Q: The target is an ATPase with chaperone activity from Betaproteobacteria, possibly just one domain of it: MSESQSMPVPGSFLALYEHARHGPRVPMREIIERHEFCEDLAGMMREPARALLHEMGITESDVLERCHRGLLDPGSGLSRAEADWVVRRLAELLA

The starting binder is a nanobody: QVQLQESGGGLVQAGGSLRLSCAASGIDLRIANLAWYRQTPGKQRERIAIIYVGLGTSYVDSVKGRFTISRDDAKNTMYLQMNSLIPEDTAVYYCNLYRYKHSKEQYFWGRGTQVTVSS

Backbone model:
């Protein structure tokens, strides 16, 4: 259902689907849904990421690497490309 | 529709163990922060254990070392293993899923299960 307004899909996220151009085309609705999921996930990770920065005295780079490893865990529901994107987006949200 | 069903509560003697389960439907546990809360009469609901997406677990001091939160992705179920129970652990325990969607927080709650620890 489209009750909620969708966020504009940024070019960085659209780029994740460049390889799909040589196979069955992914519907834009699916790309929008995946982007919303990834954006929301990055948002959810802000709180624990900030807590790690304060508690452990480690660098932002170290926190983001830890987040990346967690997102690549089997069963996360993310492709590698999506996990990469989420970490980059989280870095933006922490700045 | 997201539905959460808790089980495993009951009466147990101090020093004993219980395992609570929370079976979820309508949502994949991998995409939510997963938590257990408890509430004693006259107090606010307290988050005692959480699994954060991508970052692992956290516990309040009063349960560290005694309680373990976990999940079984194949069964879409989360658990709370409670060991070395003390009377102060007597409470209604709630499972909770938290999802952030479209810049809005979504909380999903179970009905709660009573845990009573006798001396």

What is the site like?

A: It is mostly helical. Target residues F37, L41, M44, M45, P48, A49, L52, C67 and L71 are nonpolar, while E36, D40 and the loop residue D73 are acidic. Both chains are numbered sequentially, without an antibody numbering scheme. All structures and binding effects here are computed, not measured. The starting nanobody has no reliable pose, and it is the initial reference, the best design so far.

Q: Take N to H at position 33, in the binder's CDR1, where no contacts can be assigned yet. Is predicted binding tightened or loosened?

A: Tightened, by the look of it, and this becomes the reference. H33 packs against target M44 and hydrogen-bonds to its backbone. A ring that offers both packing surface and a polar nitrogen probably helps settle the pose.

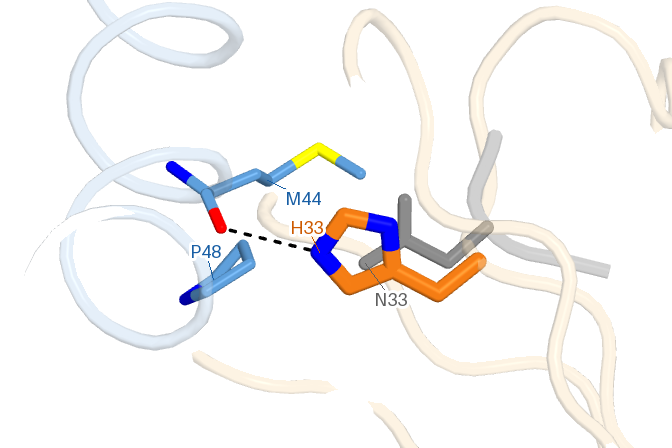
N to H at position 33 near target M44 and P48, with the old side chain gray, the new one orange and target residues blue. Dashes in these pictures mark polar contacts in a single prediction; the description keeps to bonds found in a majority of the models.

Q: Next come D to S at position 28 and H to N at position 33. In CDR1, D28 has no consistent contact, while H33 holds target M44. Estimate the effect on binding.

A: The pair likely impairs it, so the reference stays. The pose becomes uncertain again. Reversing the previous mutation is the natural suspect, though position 28 is not tested alone.

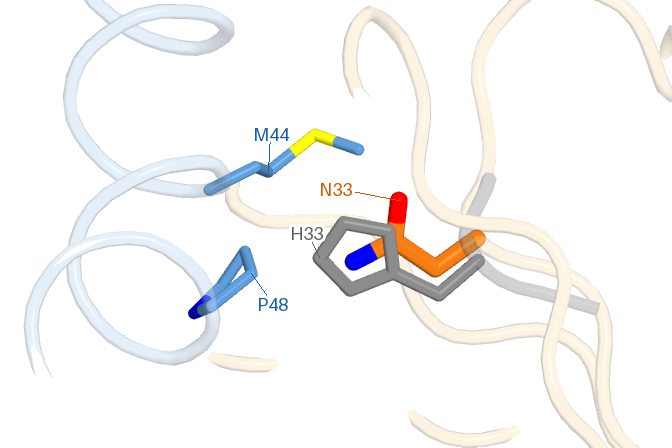
H to N at position 33, with target M44 and P48.

Q: In CDR3, Y100 lies against target D40, G43 and M44 and hydrogen-bonds to R46, while K101 grazes D40. With Y to W at position 100 and K to G at position 101, is affinity gained or lost?

A: A large loss is predicted, and no dependable pose remains. Tryptophan may be too bulky, or glycine may make the loop too flexible; the two cannot be separated.

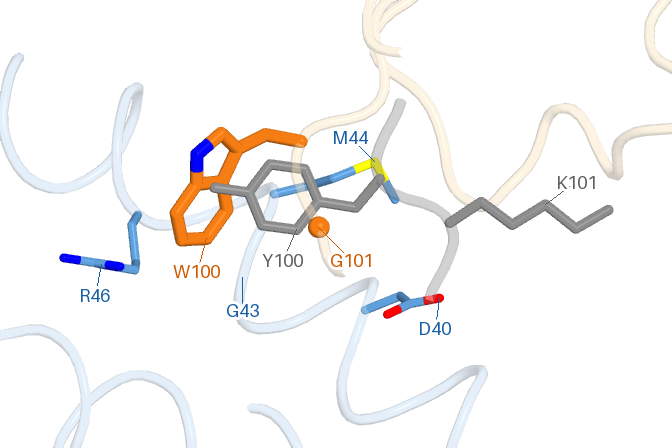
Y to W at position 100 and K to G at position 101, with target D40, G43, M44 and R46.

Q: Binder R99, also in CDR3, rests on target M44. Does R to D at position 99 tighten or loosen binding?

A: It loosens it greatly in the prediction, leaving no clear pose. Aspartate is short and reverses the charge in a loop facing target E36 and D40, so repulsion is plausible.

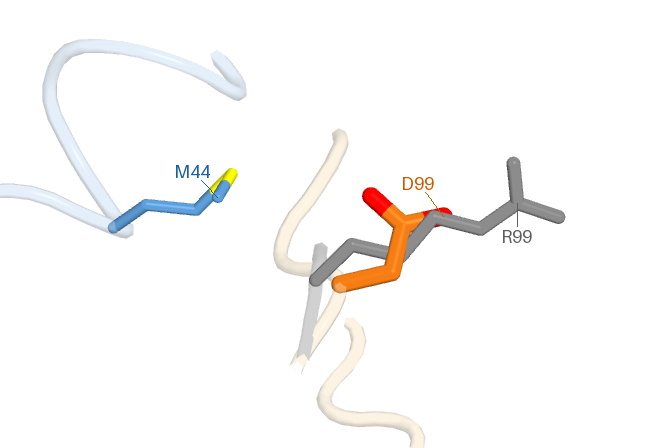
R to D at position 99, overlaid on the reference pose beside target M44.

Q: Consider Y to E at position 98 and H to R at position 102. Y98 brushes target M44. H102 packs and hydrogen-bonds with target E36, and its backbone bonds to D40. What is the estimate?

A: Binding likely improves, and both mutations are kept. E98 still only brushes M44, and R102 keeps the backbone bond without the E36 contacts. The contacts do not explain the gain, although arginine may suit these acidic surroundings.

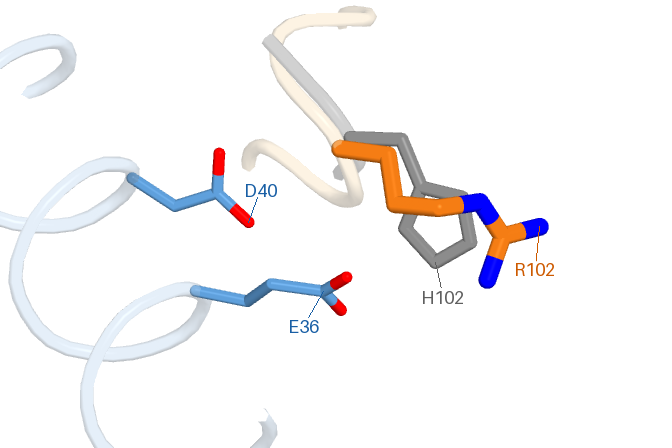
H to R at position 102, with target E36 and D40.

Q: K101 skims target D40, and the backbone of S103 hydrogen-bonds to it. How does affinity fare with K to T at position 101 and S to E at position 103?

A: Predicted affinity falls sharply, and the variant cannot be placed with confidence. Removing a positive charge and adding a negative one beside D40 could both contribute.

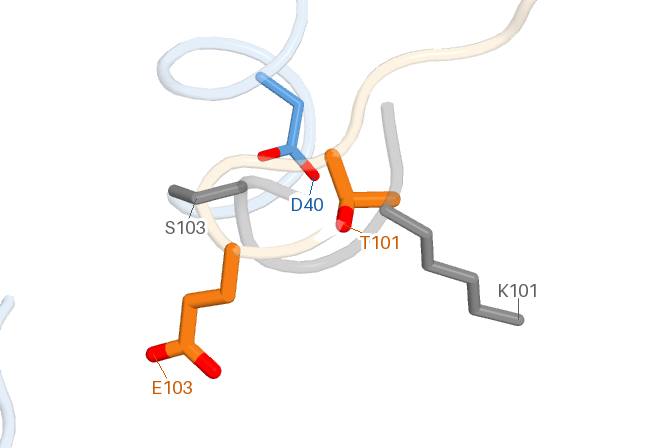
S to E at position 103 and K to T at position 101, overlaid on the reference pose near target D40.

Q: In CDR2, V53 packs against target M44, and L55 against P48 and C67. Is binding tighter or looser with V to T at position 53 and L to F at position 55?

A: Much looser, by the prediction, with no settled pose. Threonine brings a hydroxyl to a greasy surface, and the rigid phenylalanine ring may not fit where leucine does. Either could be responsible.

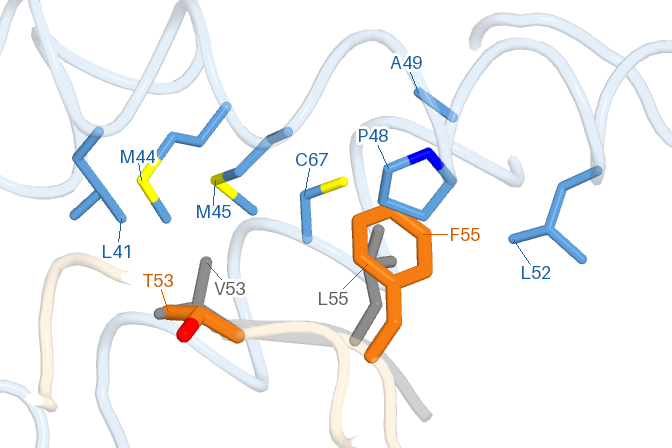
L to F at position 55 and V to T at position 53, with target L41, M44, M45, P48, A49, L52 and C67.

Q: Now take R to S at position 30 and L to R at position 55. R30, in CDR1, touches target G75 and bonds to its backbone, and L55 meets P48 and C67. Improved, impaired or maintained?

A: Likely impaired, so neither is kept. S30 retains the backbone bond, and R55 forms a salt bridge with target D73. Binder R47 also pairs with target E47, while H33 and Y52 add packing. These gains apparently fail to make up for the lost packing, probably leucine's above all.

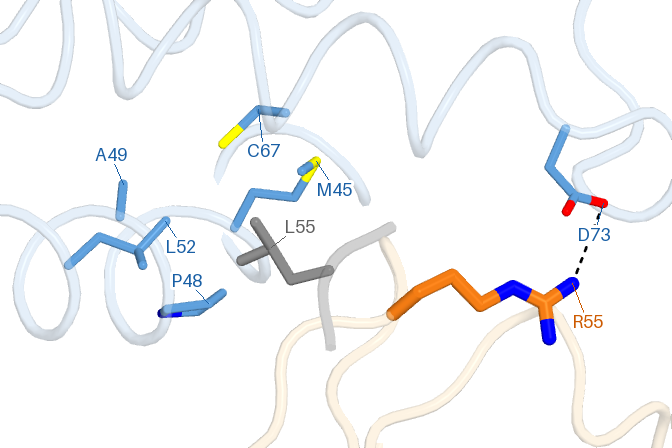
L to R at position 55, with target M45, P48, A49, L52, C67 and D73.

Q: G54 only skirts target M45, R66, C67, G70 and L71, next to L55 on P48 and C67. With G to A at position 54 and L to I at position 55, does affinity rise or fall?

A: It is predicted to rise, making this the reference. A54 packs against target M45, G70 and L71, and I55 against M45, P48, L52 and C67. An added methyl and a differently branched chain seem to fill this nonpolar patch better, though the credit cannot be divided.

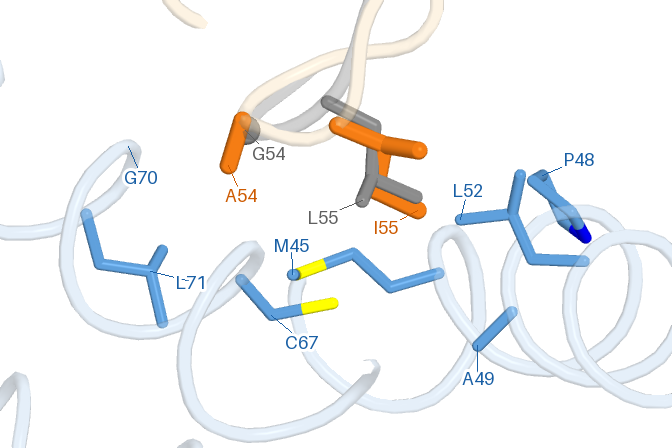
L to I at position 55 and G to A at position 54, with target M45, P48, A49, L52, C67, G70 and L71.

Q: Y100 now lies on target D40, G43 and M44. Does Y to N at position 100 tighten or loosen predicted binding?

A: Seemingly neither, and the reference stands. N100 still reaches D40 and M44, suggesting that the aromatic ring is dispensable.

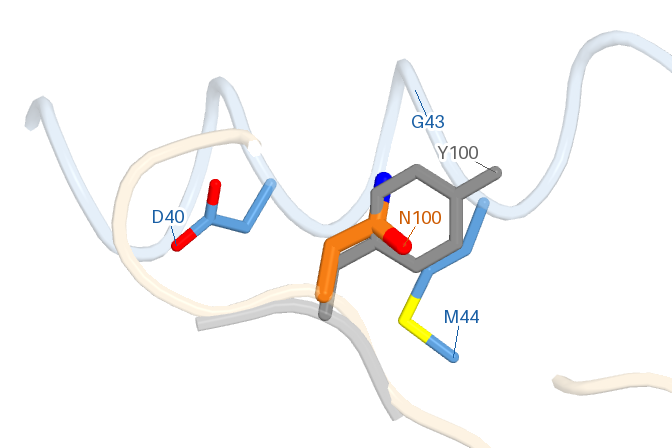
Y to N at position 100, with target D40, G43 and M44.

Q: Estimate the effect of L to V at position 29 and Y to K at position 100. L29 has no lasting contact, and Y100 covers target D40, G43 and M44.

A: They likely maintain binding, and neither is adopted. V29 makes no regular contact either, and K100 covers the same residues as tyrosine, presumably with its long carbon chain.

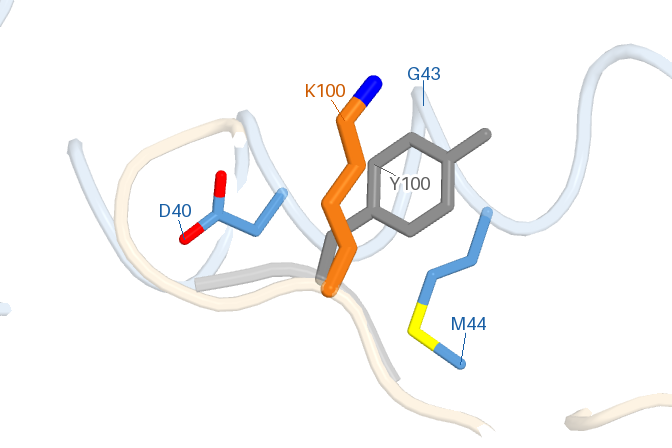
Y to K at position 100, with target D40, G43 and M44.

Q: Another variant has Y to F at position 52, V to I at position 53, I to E at position 55 and Y to E at position 100. On the target, Y52 touches P48, V53 touches L41 and M44, I55 fills the patch around M45, and Y100 lies by D40. Gain or loss?

A: A heavy predicted loss, with no trustworthy pose. Burying a charge at position 55 looks costly, but the other mutations may share the blame.

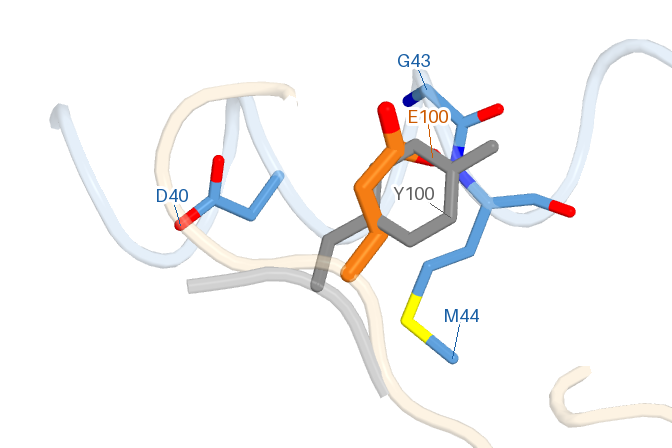
Y to E at position 100, overlaid on the reference pose near target D40, G43 and M44.

Q: I31, in CDR1, packs against target F37, and I55 against M45, P48, L52 and C67. What happens to binding with I to E at position 31 and I to N at position 55?

A: It is predicted to loosen greatly, and the pose is undefined. Both mutations put polar groups against nonpolar partners, probably giving up water with little in return.

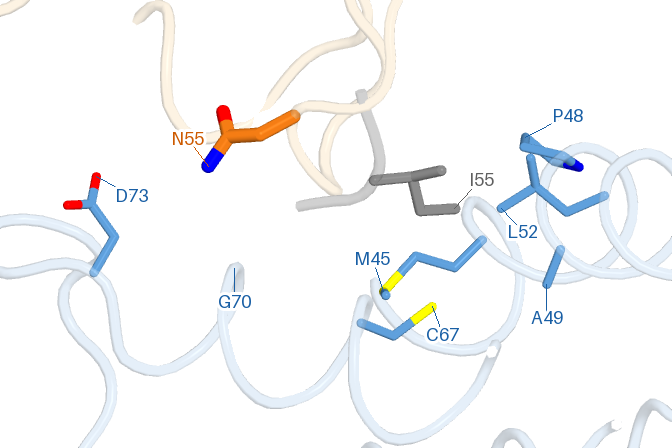
I to N at position 55, overlaid on the reference pose with target M45, P48, A49, L52, C67, G70 and D73.

Q: R30 packs and bonds with target G75, and K101 grazes D40. What is the estimate for R to K at position 30 and K to R at position 101?

A: Binding is likely maintained, leaving the reference unchanged. K30 touches G75 without the hydrogen bond, and R101 remains peripheral. Both charges are preserved, and that bond seems not to be essential.

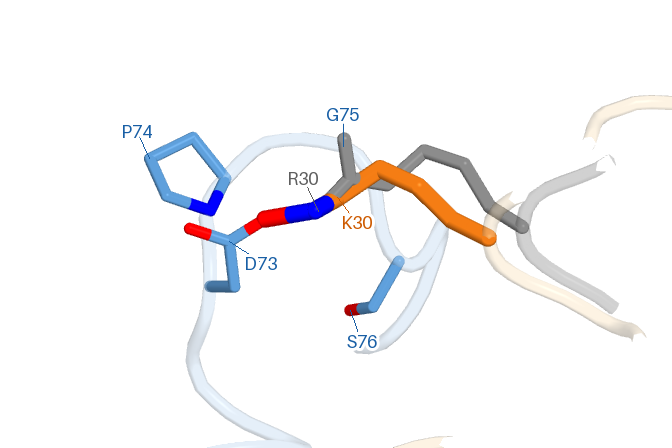
R to K at position 30, with target D73, P74, G75 and S76.

Q: Take R to N at position 30, E to N at position 98, Y to E at position 100 and S to I at position 103. The old residues meet the target at G75, lightly at M44, across D40, G43 and M44, and through a backbone bond to D40, respectively. Is affinity gained or lost?

A: Lost, according to the prediction. N30 keeps its hold on G75 and adds S76, while N98 and I103 contact the target as their predecessors do. E100 packs on M44 and bonds to its backbone, but sits close to D40. That repulsion is a plausible cause, though not isolated.

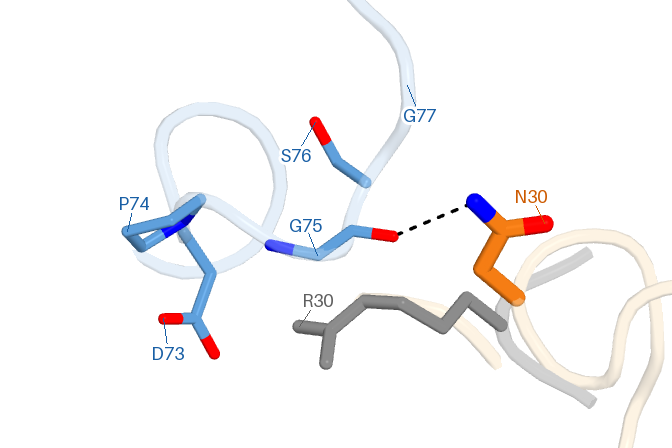
R to N at position 30, with target D73, P74, G75, S76 and G77.

Q: Next are R to S at position 30, V to F at position 53, Y to K at position 100 and K to Y at position 101. R30 holds target G75, V53 touches L41 and M44, Y100 covers D40, G43 and M44, and K101 skims D40. Tightened or loosened?

A: Tightened, by the prediction, and all are carried forward. F53 extends the packing to target M45, L71 and S76. S30 preserves the G75 contacts, K100 rests on D40 and G43, and Y101 stays peripheral. Binder R99 leaves M44, and R102 loses a salt bridge it has in the reference with target E36. The larger nonpolar footprint of F53 is an appealing explanation, but it is not tested alone here.

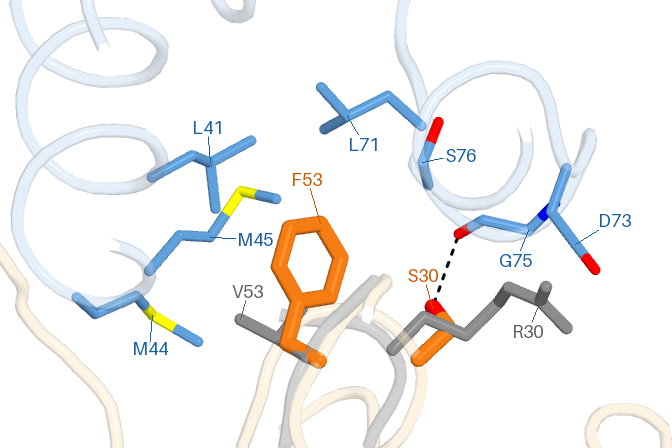
V to F at position 53 and R to S at position 30, with target L41, M44, M45, L71, D73, G75 and S76.

Q: F53 spans target L41, M44, M45, L71 and S76. Estimate the effect of F to H at position 53.

A: It likely impairs binding, so phenylalanine stays. H53 keeps only M44, and S30 stops packing on G75, although R102 regains its salt bridge with E36. A smaller, more polar ring appears to suit this hydrophobic surface less well.

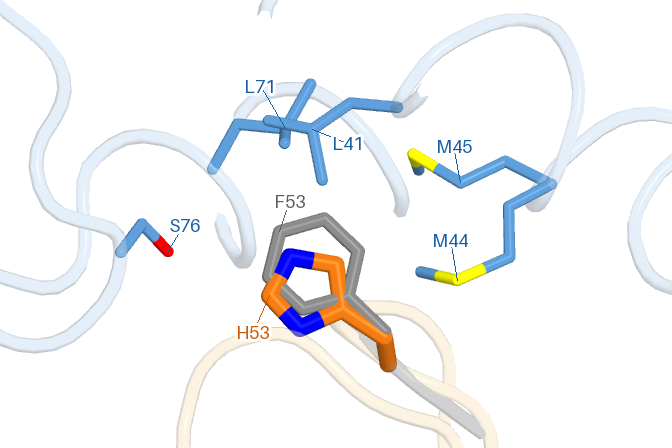
F to H at position 53, with target L41, M44, M45, L71 and S76.

Q: Which design is best overall?

A: The variant that introduces F53, which has a confident pose and is predicted to bind far better than the start: QVQLQESGGGLVQAGGSLRLSCAASGIDLSIAHLAWYRQTPGKQRERIAIIYFAIGTSYVDSVKGRFTISRDDAKNTMYLQMNSLIPEDTAVYYCNLERKYRSKEQYFWGRGTQVTVSS

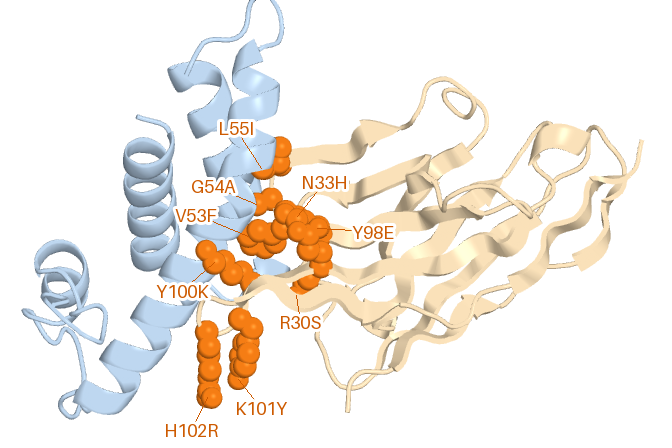
The final complex, with the target pale blue, the binder pale orange and side chains that differ from the start as orange spheres.

Q: What does this target want from a binder?

A: The predictions favor a hydrophobic CDR2: phenylalanine at 53, small alanine at 54 and isoleucine at 55, covering the target surface from L41 to L52 and from C67 to L71, with Y52 on P48. In CDR1, they favor histidine at 33 to pack and bond with target M44, and retain isoleucine at 31 against F37. Position 30 can be small and polar.

CDR3 meets the target's acidic edge, with the backbones of R102 and S103 bonding to D40. Position 100 accepts tyrosine, asparagine or lysine. The predictions argue against aspartate at 99 and, less directly, against acidic residues at 100 or 103 and polar ones at 31, 53 or 55. The binder's framework D73 also remains close to the target's own D73, a possible repulsion that no variant tests.